User: The target is YokH protein from Paenibacillus.

Target sequence: MLSLVKNAINGLKKKLEISNDYLYLQDREGNVERYVCKFARPVGDGEIERFIASVGQKIPLDYLDFLKISNGCSLFNHEIYGGENTLFPLDQVEYLYTSVNRSRGYLEIAYISDDTVVIDCNSYSKGEKNYLFVGNSTSSFEDFKSLGCNFETWLYRFITTNGSKYWNW

Starting minibinder sequence: VDELERRMEAFIEQSPEVDDPEAFKEFLKAEVATFTDPDERREVRRLAHLLRQAQVEAALAARR

Predicted starting complex, target first:
């Protein structure tokens, strides 16, 4: 059986192909507008090995599976007005960890319209399944709220709800 | 809003690299606190994200 990451992304790509690389989504006012998703080249095994060595953390396998499919992506952003739904490319994740963020053991992997998503590598290294956390830019990563899931489950839910911030429901 | 954007740009110019992300976080926390409207607070955080992302992308481009 394919991973949740692969299943979610493959399903999304099929929907985009059917609609000529757009998704038609309804907003709160009943308008139907066009949204776009963009993917990148897969990350190579050598790049992943260098990343792991540079960060010095045990990295979740389901997150690495995503990178092996796409080096980051942008999801469900408005065709004209854009948006800020982004899973970061590997070089940005590495740069943020090694050179910008002071909180040790947290990988900043995504920005979803006002929400920052992080992997808590300490929780993962202890065998915890719920290593994904979320918060906004005025909070320290240590104060972020648990999403109660791993990366593949979060991404699957986000994609299958057409980019809804379901964790705020 | 225009005044806030100008202040953020000025803060970034004084620290052209993200040398102290904790200092920028404290600046942002203080600026957000001056608004009571949740939509305005979210817009302040969004502006800060866009400016930080531009800095990050410039730094990555320079390293390539």
């Amino acid at each position: 059986m394919l991973s949740l990451v692969k299943n979610a992304i493959n399903g999304l790509k099929k929907k985009l192909e059917i609609s000529n690389d757009y998704l038609y989504l309804q907003d709160r006012e009943g308008n139907v507008e066009r949204y776009v998703c963009k993917f990148a080249r897969p990350v190579g095994d050598g790049e992943i090995e260098r990343f792991i060595a540079s960060v010095g953390q045990k990295i979740p396998l389901d997150y690495l599976d995503f990178l092996k499919i796409s080096n980051g992506c942008s999801l469900f952003n408005h065709e004209i007005y854009g948006g800020e739904n982004t899973l970061f490319p590997l070089d940005q994740v590495e740069y943020l960890y090694t050179s910008v963020n002071r909180s040790r053991g947290y990988l900043e992997i995504a920005y979803i319209s006002d929400d920052t998503v992080v992997i808590d590598c300490n929780s993962y290294s202890k065998g915890e399944k719920n290593y994904l956390f979320v918060g906004n830019s005025t909070s320290s990563f240590e104060d972020f709220k648990s999403l109660g899931c791993n990366f593949e489950t979060w991404l699957y839910r986000f994609i299958t709800t057409n980019g809804s911030k379901y964790w705020n429901w | 809003v225009d005044e806030l954007e100008r202040r953020m740009e000025a803060f970034i110019e004084q620290s052209p690299e993200v040398d102290d992300p904790e200092a920028f976080k404290e600046f942002l926390k203080a600026e957000v606190a001056t608004f009571t409207d949740p939509d305005e607070r979210r817009e302040v955080r969004r502006l800060a994200h866009l400016l930080r992302q531009a800095q990050v992308e410039a730094a990555l481009a320079a390293r390539r």

Advisor: Every structure and change in binding described here is a computed prediction, not a measurement.

User: What happens to the binder with glutamate in place of Asp20, histidine in place of Pro21 and isoleucine in place of Leu60?

Advisor: It is predicted to bind much more weakly than the start, which remains the running best. His21 still meets target Val100, and Ile60, in helix 3, keeps target Asp91, Gln92 and Tyr95. Glu20 loses a faint loop contact, and binder Arg45 leaves target Asn136 and Thr138. These shifts don't single out a cause.

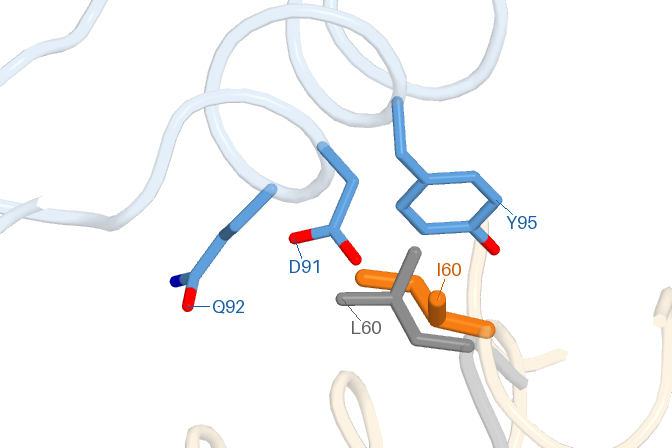
Isoleucine in place of Leu60 beside Asp91, Gln92 and Tyr95, with the old side chain gray, the new one orange and target residues blue. The close-ups each come from a single predicted structure, whose polar contacts are dashed; the description keeps to bonds found in a majority of the models.

User: And alanine in place of Val32, with valine in place of Leu60?

Advisor: This design is expected to be a weaker binder. Ala32, in helix 2, no longer reaches target Thr138, and binder Arg46 loses its salt bridge to target Glu84. Val60 keeps leucine's partners, though it may fit them less well.

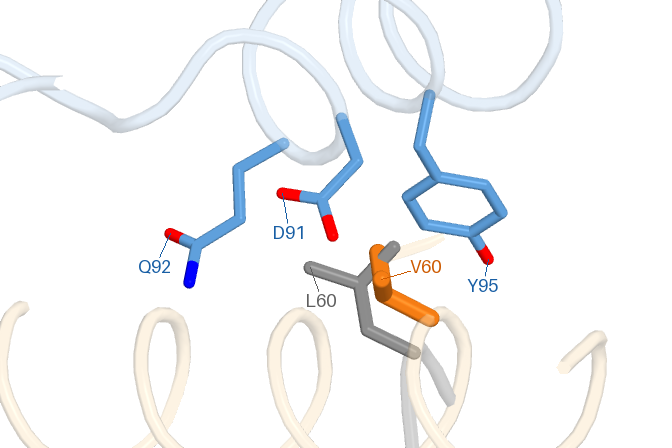
Valine in place of Leu60, with target Asp91, Gln92 and Tyr95.

User: What about threonine in place of Arg45 and phenylalanine in place of Leu60?

Advisor: Binding is predicted to be much weaker, with no reliable placement on the target. Arg45, in helix 3, forms a salt bridge with target Asp114 and lies against Asn136 and Thr138. Threonine lacks that charge and reach, though Phe60 could also contribute.

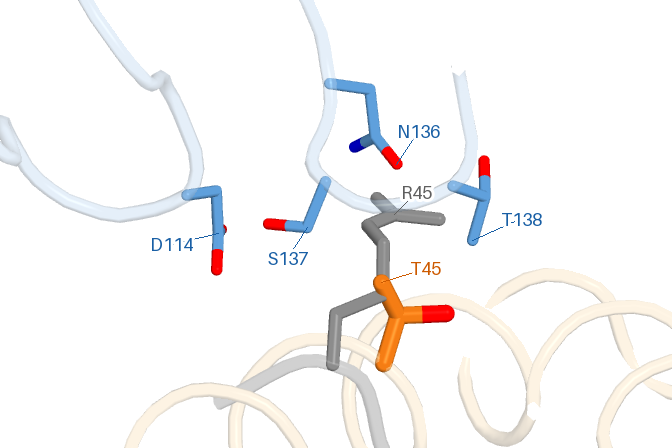
Threonine in place of Arg45, with target Asp114, Asn136 and Thr138.

User: Tyrosine in place of Arg42 and valine in place of His49?

Advisor: A much weaker binder is expected, and its position is uncertain. In the running best, these helix 3 residues rest against target Asp114 and Tyr111, respectively. Losing a positive charge near the acid, or a ring against the tyrosine, may be costly.

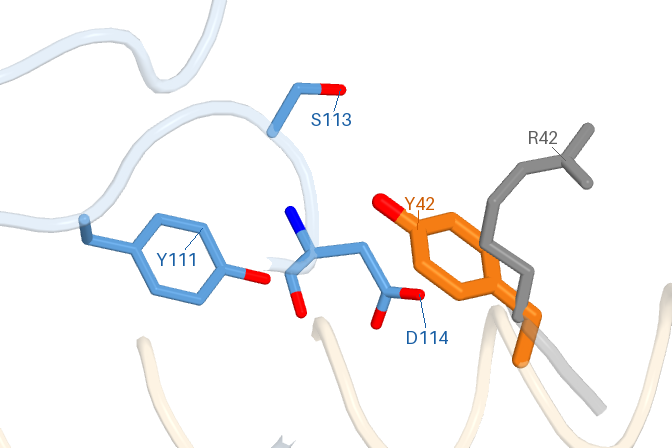
Tyrosine in place of Arg42, laid onto the earlier pose, near target Tyr111 and Asp114.

User: Suppose tyrosine goes in place of both Arg45 and His49, and phenylalanine in place of Leu60.

Advisor: The design is predicted to bind far more weakly, without a dependable bound arrangement. The Arg45 salt bridge to target Asp114 cannot form, and three bulky rings may crowd the binding face.

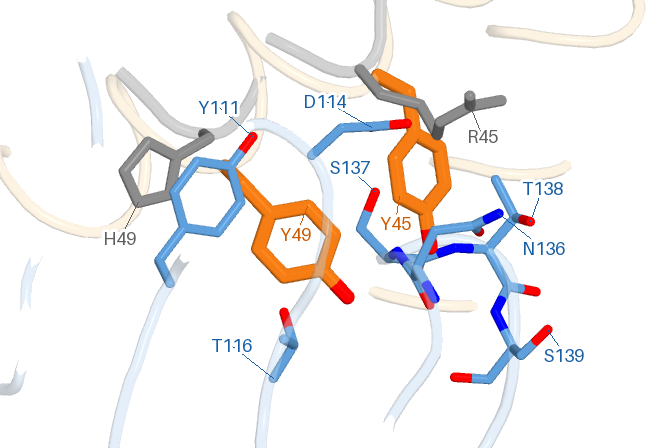
Tyrosines in place of Arg45 and His49, laid onto the earlier pose, near target Tyr111, Asp114 and Thr138.

User: How about lysine in place of both Ala59 and Leu60?

Advisor: Much weaker binding is predicted, and the complex cannot be modelled with confidence. Both original residues lie against target Tyr95, whose ring probably suits nonpolar neighbors better, even with the acidic target Asp91 nearby.

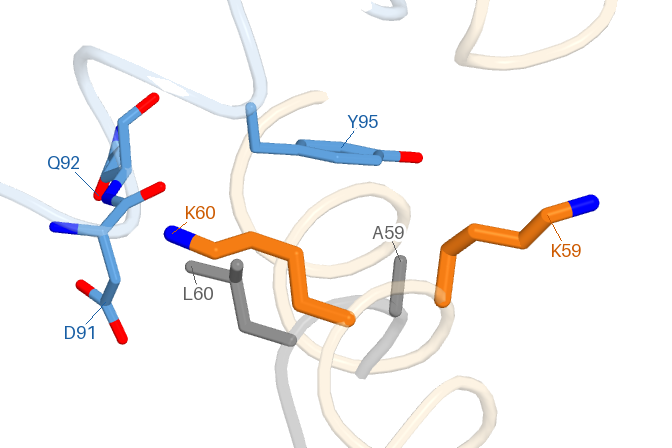
Lysines in place of Ala59 and Leu60, laid onto the earlier pose, with target Asp91, Gln92 and Tyr95.

User: Phenylalanine in place of Pro21 and valine in place of Glu22?

Advisor: It is expected to bind about as tightly, so the start remains the running best. In helix 2, Phe21 takes over proline's contact with target Val100, while Val22 gives up only a glancing contact with target Arg102.

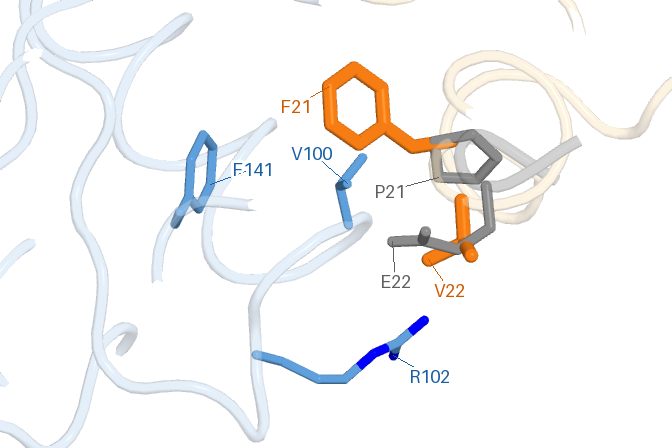
Phenylalanine in place of Pro21 and valine in place of Glu22, near target Val100 and Arg102.

User: What of arginine in place of Lys29 and glycine in place of Ala59?

Advisor: Predicted binding is essentially unchanged, and neither edit is kept. Arg29, in helix 2, turns a faint contact with target Thr138 into a backbone hydrogen bond, while Gly59 nearly loses target Tyr95. The effects may cancel, or both may be small.

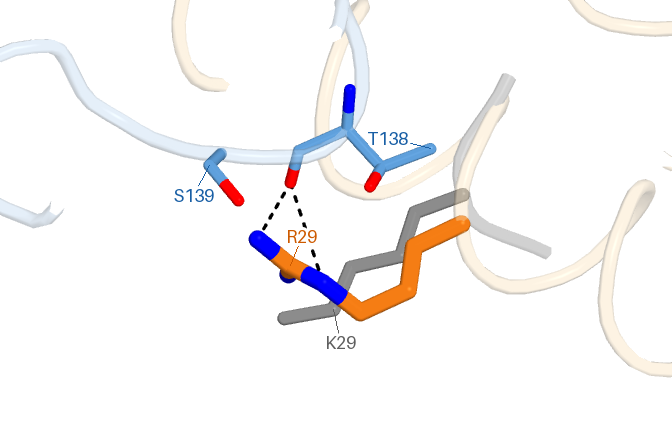
Arginine in place of Lys29, with target Thr138 and Ser139.

User: Glycine in place of Pro21 and asparagine in place of Arg45?

Advisor: This should be a much weaker binder, by prediction. Gly21 loses target Val100. Short, neutral Asn45 only grazes target Asp114 and its surroundings, with no salt bridge. Binder Lys25 also loses its hydrogen bond to the backbone of target Ser139.

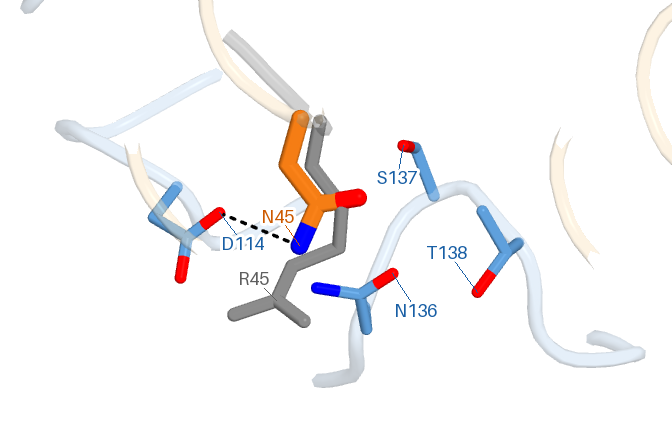
Asparagine in place of Arg45, with target Asp114, Asn136 and Thr138.

User: Serine in place of Asp2 and arginine in place of Leu50?

Advisor: The design is predicted to bind more tightly and becomes the running best, carrying both edits forward. Leu50, in helix 3, hardly reaches target Glu84, whereas the longer, positive arginine forms a salt bridge with it. That is the likely gain, since position 2, at the chain's beginning, stays off the interface, but the edits are not tested separately.

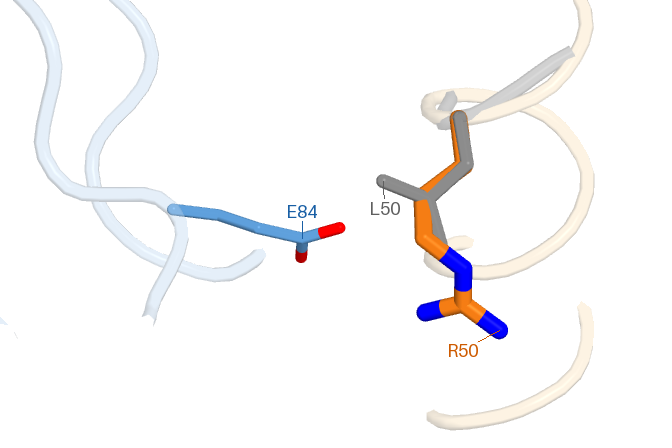
Arginine in place of Leu50, with target Glu84.

User: From there, threonine in place of Val56 and glutamine in place of Glu57?

Advisor: It is expected to bind about equally well, so the running best stands. In helix 3, Thr56 is close to valine in shape and keeps target Gln92 and Tyr95. Gln57 adds a hydrogen bond to target Gln92, with no net benefit from the pair.

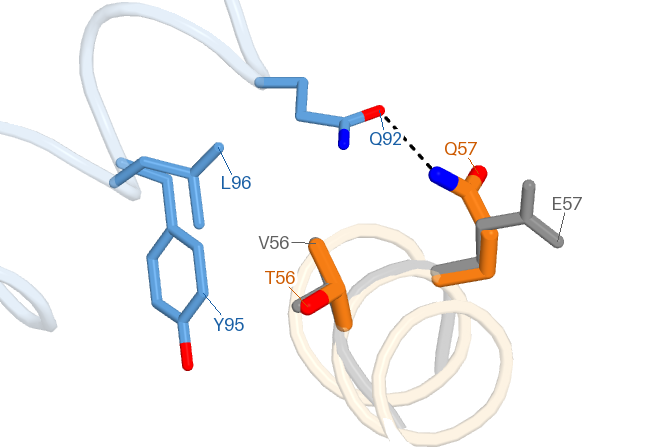
Threonine in place of Val56 and glutamine in place of Glu57, near target Gln92 and Tyr95.

User: Glutamine in place of Glu17, methionine in place of Arg50 and isoleucine in place of Arg63?

Advisor: Predicted binding becomes much weaker. Uncharged Met50 lies against target Gly83 and gives up the Glu84 salt bridge, a plausible part of the loss. Ile63, late in helix 3, still meets target Tyr95, and position 17, in helix 1, makes no lasting contact either way.

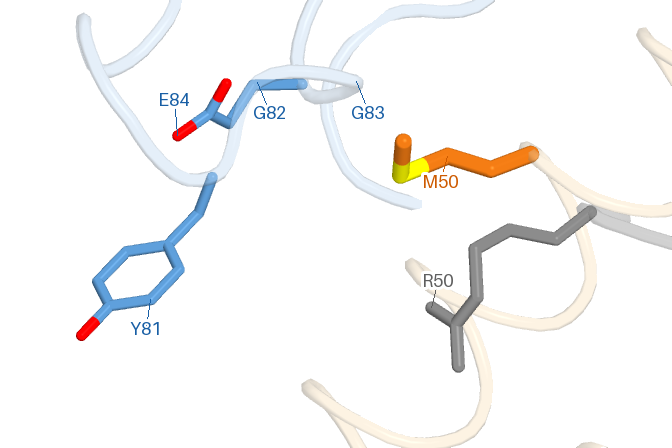
Methionine in place of Arg50, with target Gly83 and Glu84.

User: Aspartate in place of Glu22 and leucine in place of Arg45?

Advisor: A weaker binder is expected. Asp22 keeps the salt bridge to target Arg104 that Glu22 makes in the running best, but loses a hydrogen bond to target Ser140. Leu45 cannot pair with target Asp114. Binder Arg46 does so instead, perhaps softening the loss, but abandons target Glu84.

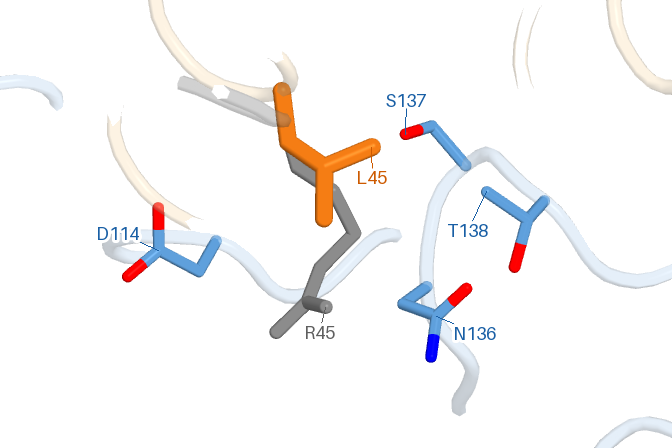
Leucine in place of Arg45, with target Asp114, Ser137 and Thr138.

User: Proline in place of Glu17, lysine in place of Arg45 and alanine in place of Val56?

Advisor: It is predicted to bind much more weakly, and where it sits is unclear. Lysine keeps the charge but lacks arginine's broad hydrogen-bonding tip for target Asp114. Proline could also disturb helix 1, and alanine offers target Gln92 and Tyr95 less surface, so the cause stays open.

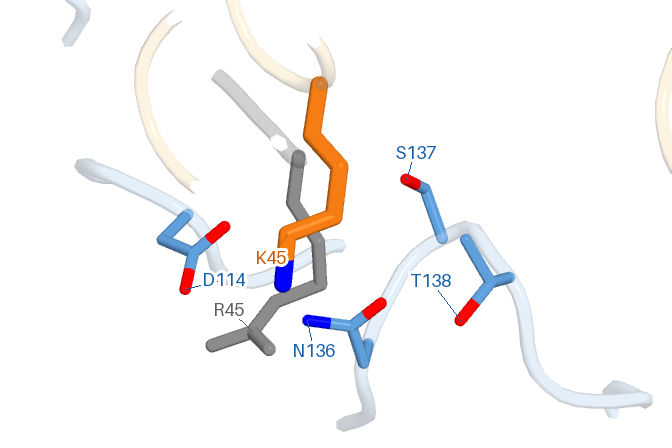
Lysine in place of Arg45, with target Asp114, Asn136 and Thr138.

User: Isoleucine in place of Phe11, valine in place of Glu22 and glutamine in place of Glu57?

Advisor: This is expected to be a stronger binder, and all three edits enter the running best. The binder shifts on the target. Val22 trades polar links to target Arg104 and Ser140 for contact with Val100 and Arg102. Gln57 hydrogen-bonds to target Gln92, and binder Lys25 to target Asn101. Ile11, in helix 1, makes no lasting target contact but might alter the binder's internal fit. Val22 and Gln57 each appeared earlier in designs with no gain, so the combination may matter.

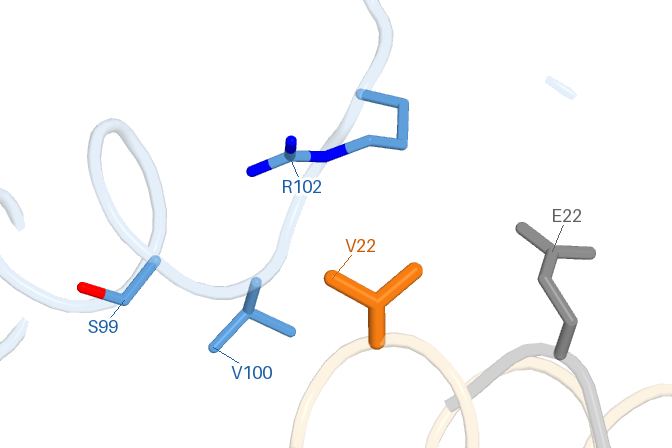
Valine in place of Glu22, with the old binder laid onto the new pose, near target Val100 and Arg102.

User: Threonine in place of His49, leucine in place of Gln57 and serine in place of Arg63?

Advisor: Far weaker binding is predicted. Thr49 keeps target Tyr111 and adds a hydrogen bond to Ser137. However, Leu57 cannot hydrogen-bond to target Gln92, and short Ser63 loses arginine's contact with target Tyr95 and hydrogen bond to Ser99. Those losses may outweigh the new bond.

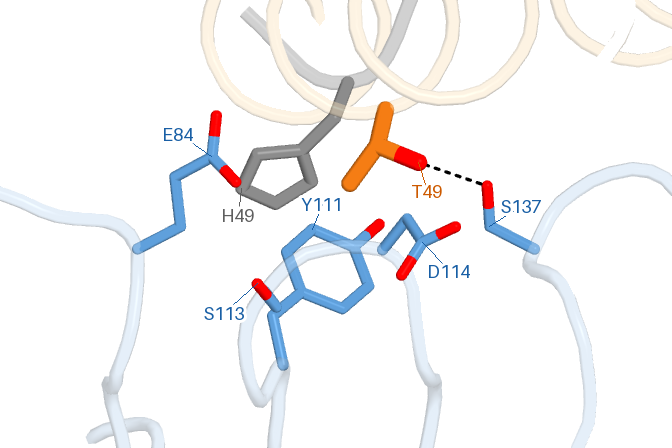
Threonine in place of His49, with target Tyr111 and Ser137.

User: Phenylalanine in place of Arg50, threonine in place of Val56 and alanine in place of Leu60?

Advisor: The design is expected to be a much weaker binder. Phe50 touches target Glu84 but cannot form a salt bridge. Ala60 loses target Gln92 and Tyr95, and binder Gln57 loses its hydrogen bond. Thr56 keeps its contacts and was tolerated earlier, so the other two edits are likelier causes.

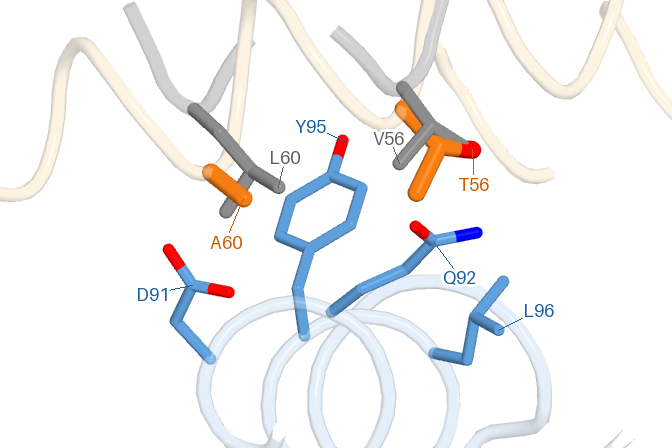
Threonine in place of Val56 and alanine in place of Leu60, near target Asp91, Gln92 and Tyr95.

User: Threonine in place of Val22 and leucine in place of Lys25?

Advisor: It is predicted to bind more weakly. Thr22 exchanges contact with target Val100 and Arg102 for a hydrogen bond to the Ser99 backbone. Leu25 only skims target Val100 and loses the hydrogen bond to Asn101. Lysine may suit this spot by combining a nonpolar stem with a polar tip.

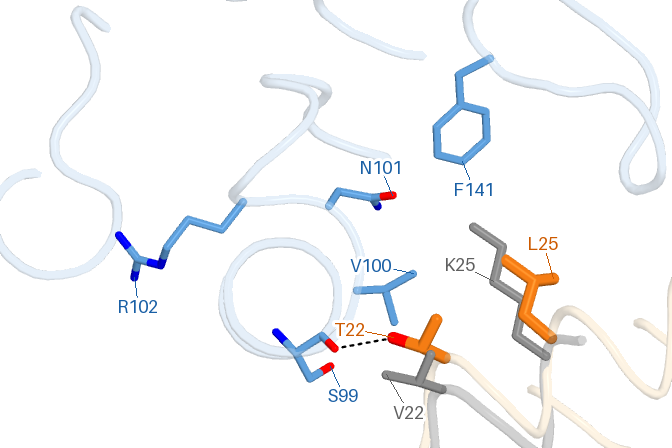
Threonine in place of Val22 and leucine in place of Lys25, near target Ser99, Val100 and Asn101.

User: Which design is best overall, and what does this target want?

Advisor: The best carries Ser2, Ile11, Val22, Arg50 and Gln57. It is predicted to bind much more tightly than the start, with a confidently modelled interface.

Its sequence: VSELERRMEAIIEQSPEVDDPVAFKEFLKAEVATFTDPDERREVRRLAHRLRQAQVQAALAARR

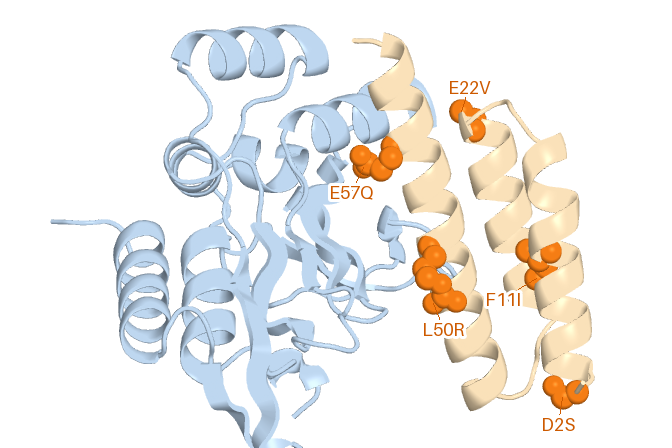
The final complex, target pale blue and binder pale orange, with side chains that differ from the start as orange spheres.

The predictions favor a binder whose helix 3 presents arginines to the target's acids: Arg42 and Arg45 to Asp114, Arg50 to Glu84, and Arg52 to Glu108. Between these, binder His49 rests against target Tyr111. Further along, they favor compact side chains at 56 and 59 and leucine at 60 around target Tyr95, with Arg63 reaching target Ser99 and glutamines at 53 and 57 hydrogen-bonding to target Gln92. On helix 2, Val22 and Lys25 cover target Val100, with the lysine also bonding to target Asn101.

They disfavor replacing Arg45 or Leu60, removing the charge at 50, and shortening Arg63. Every design that does so is predicted to bind more weakly, though each carries other edits, so the role of any single position remains an inference.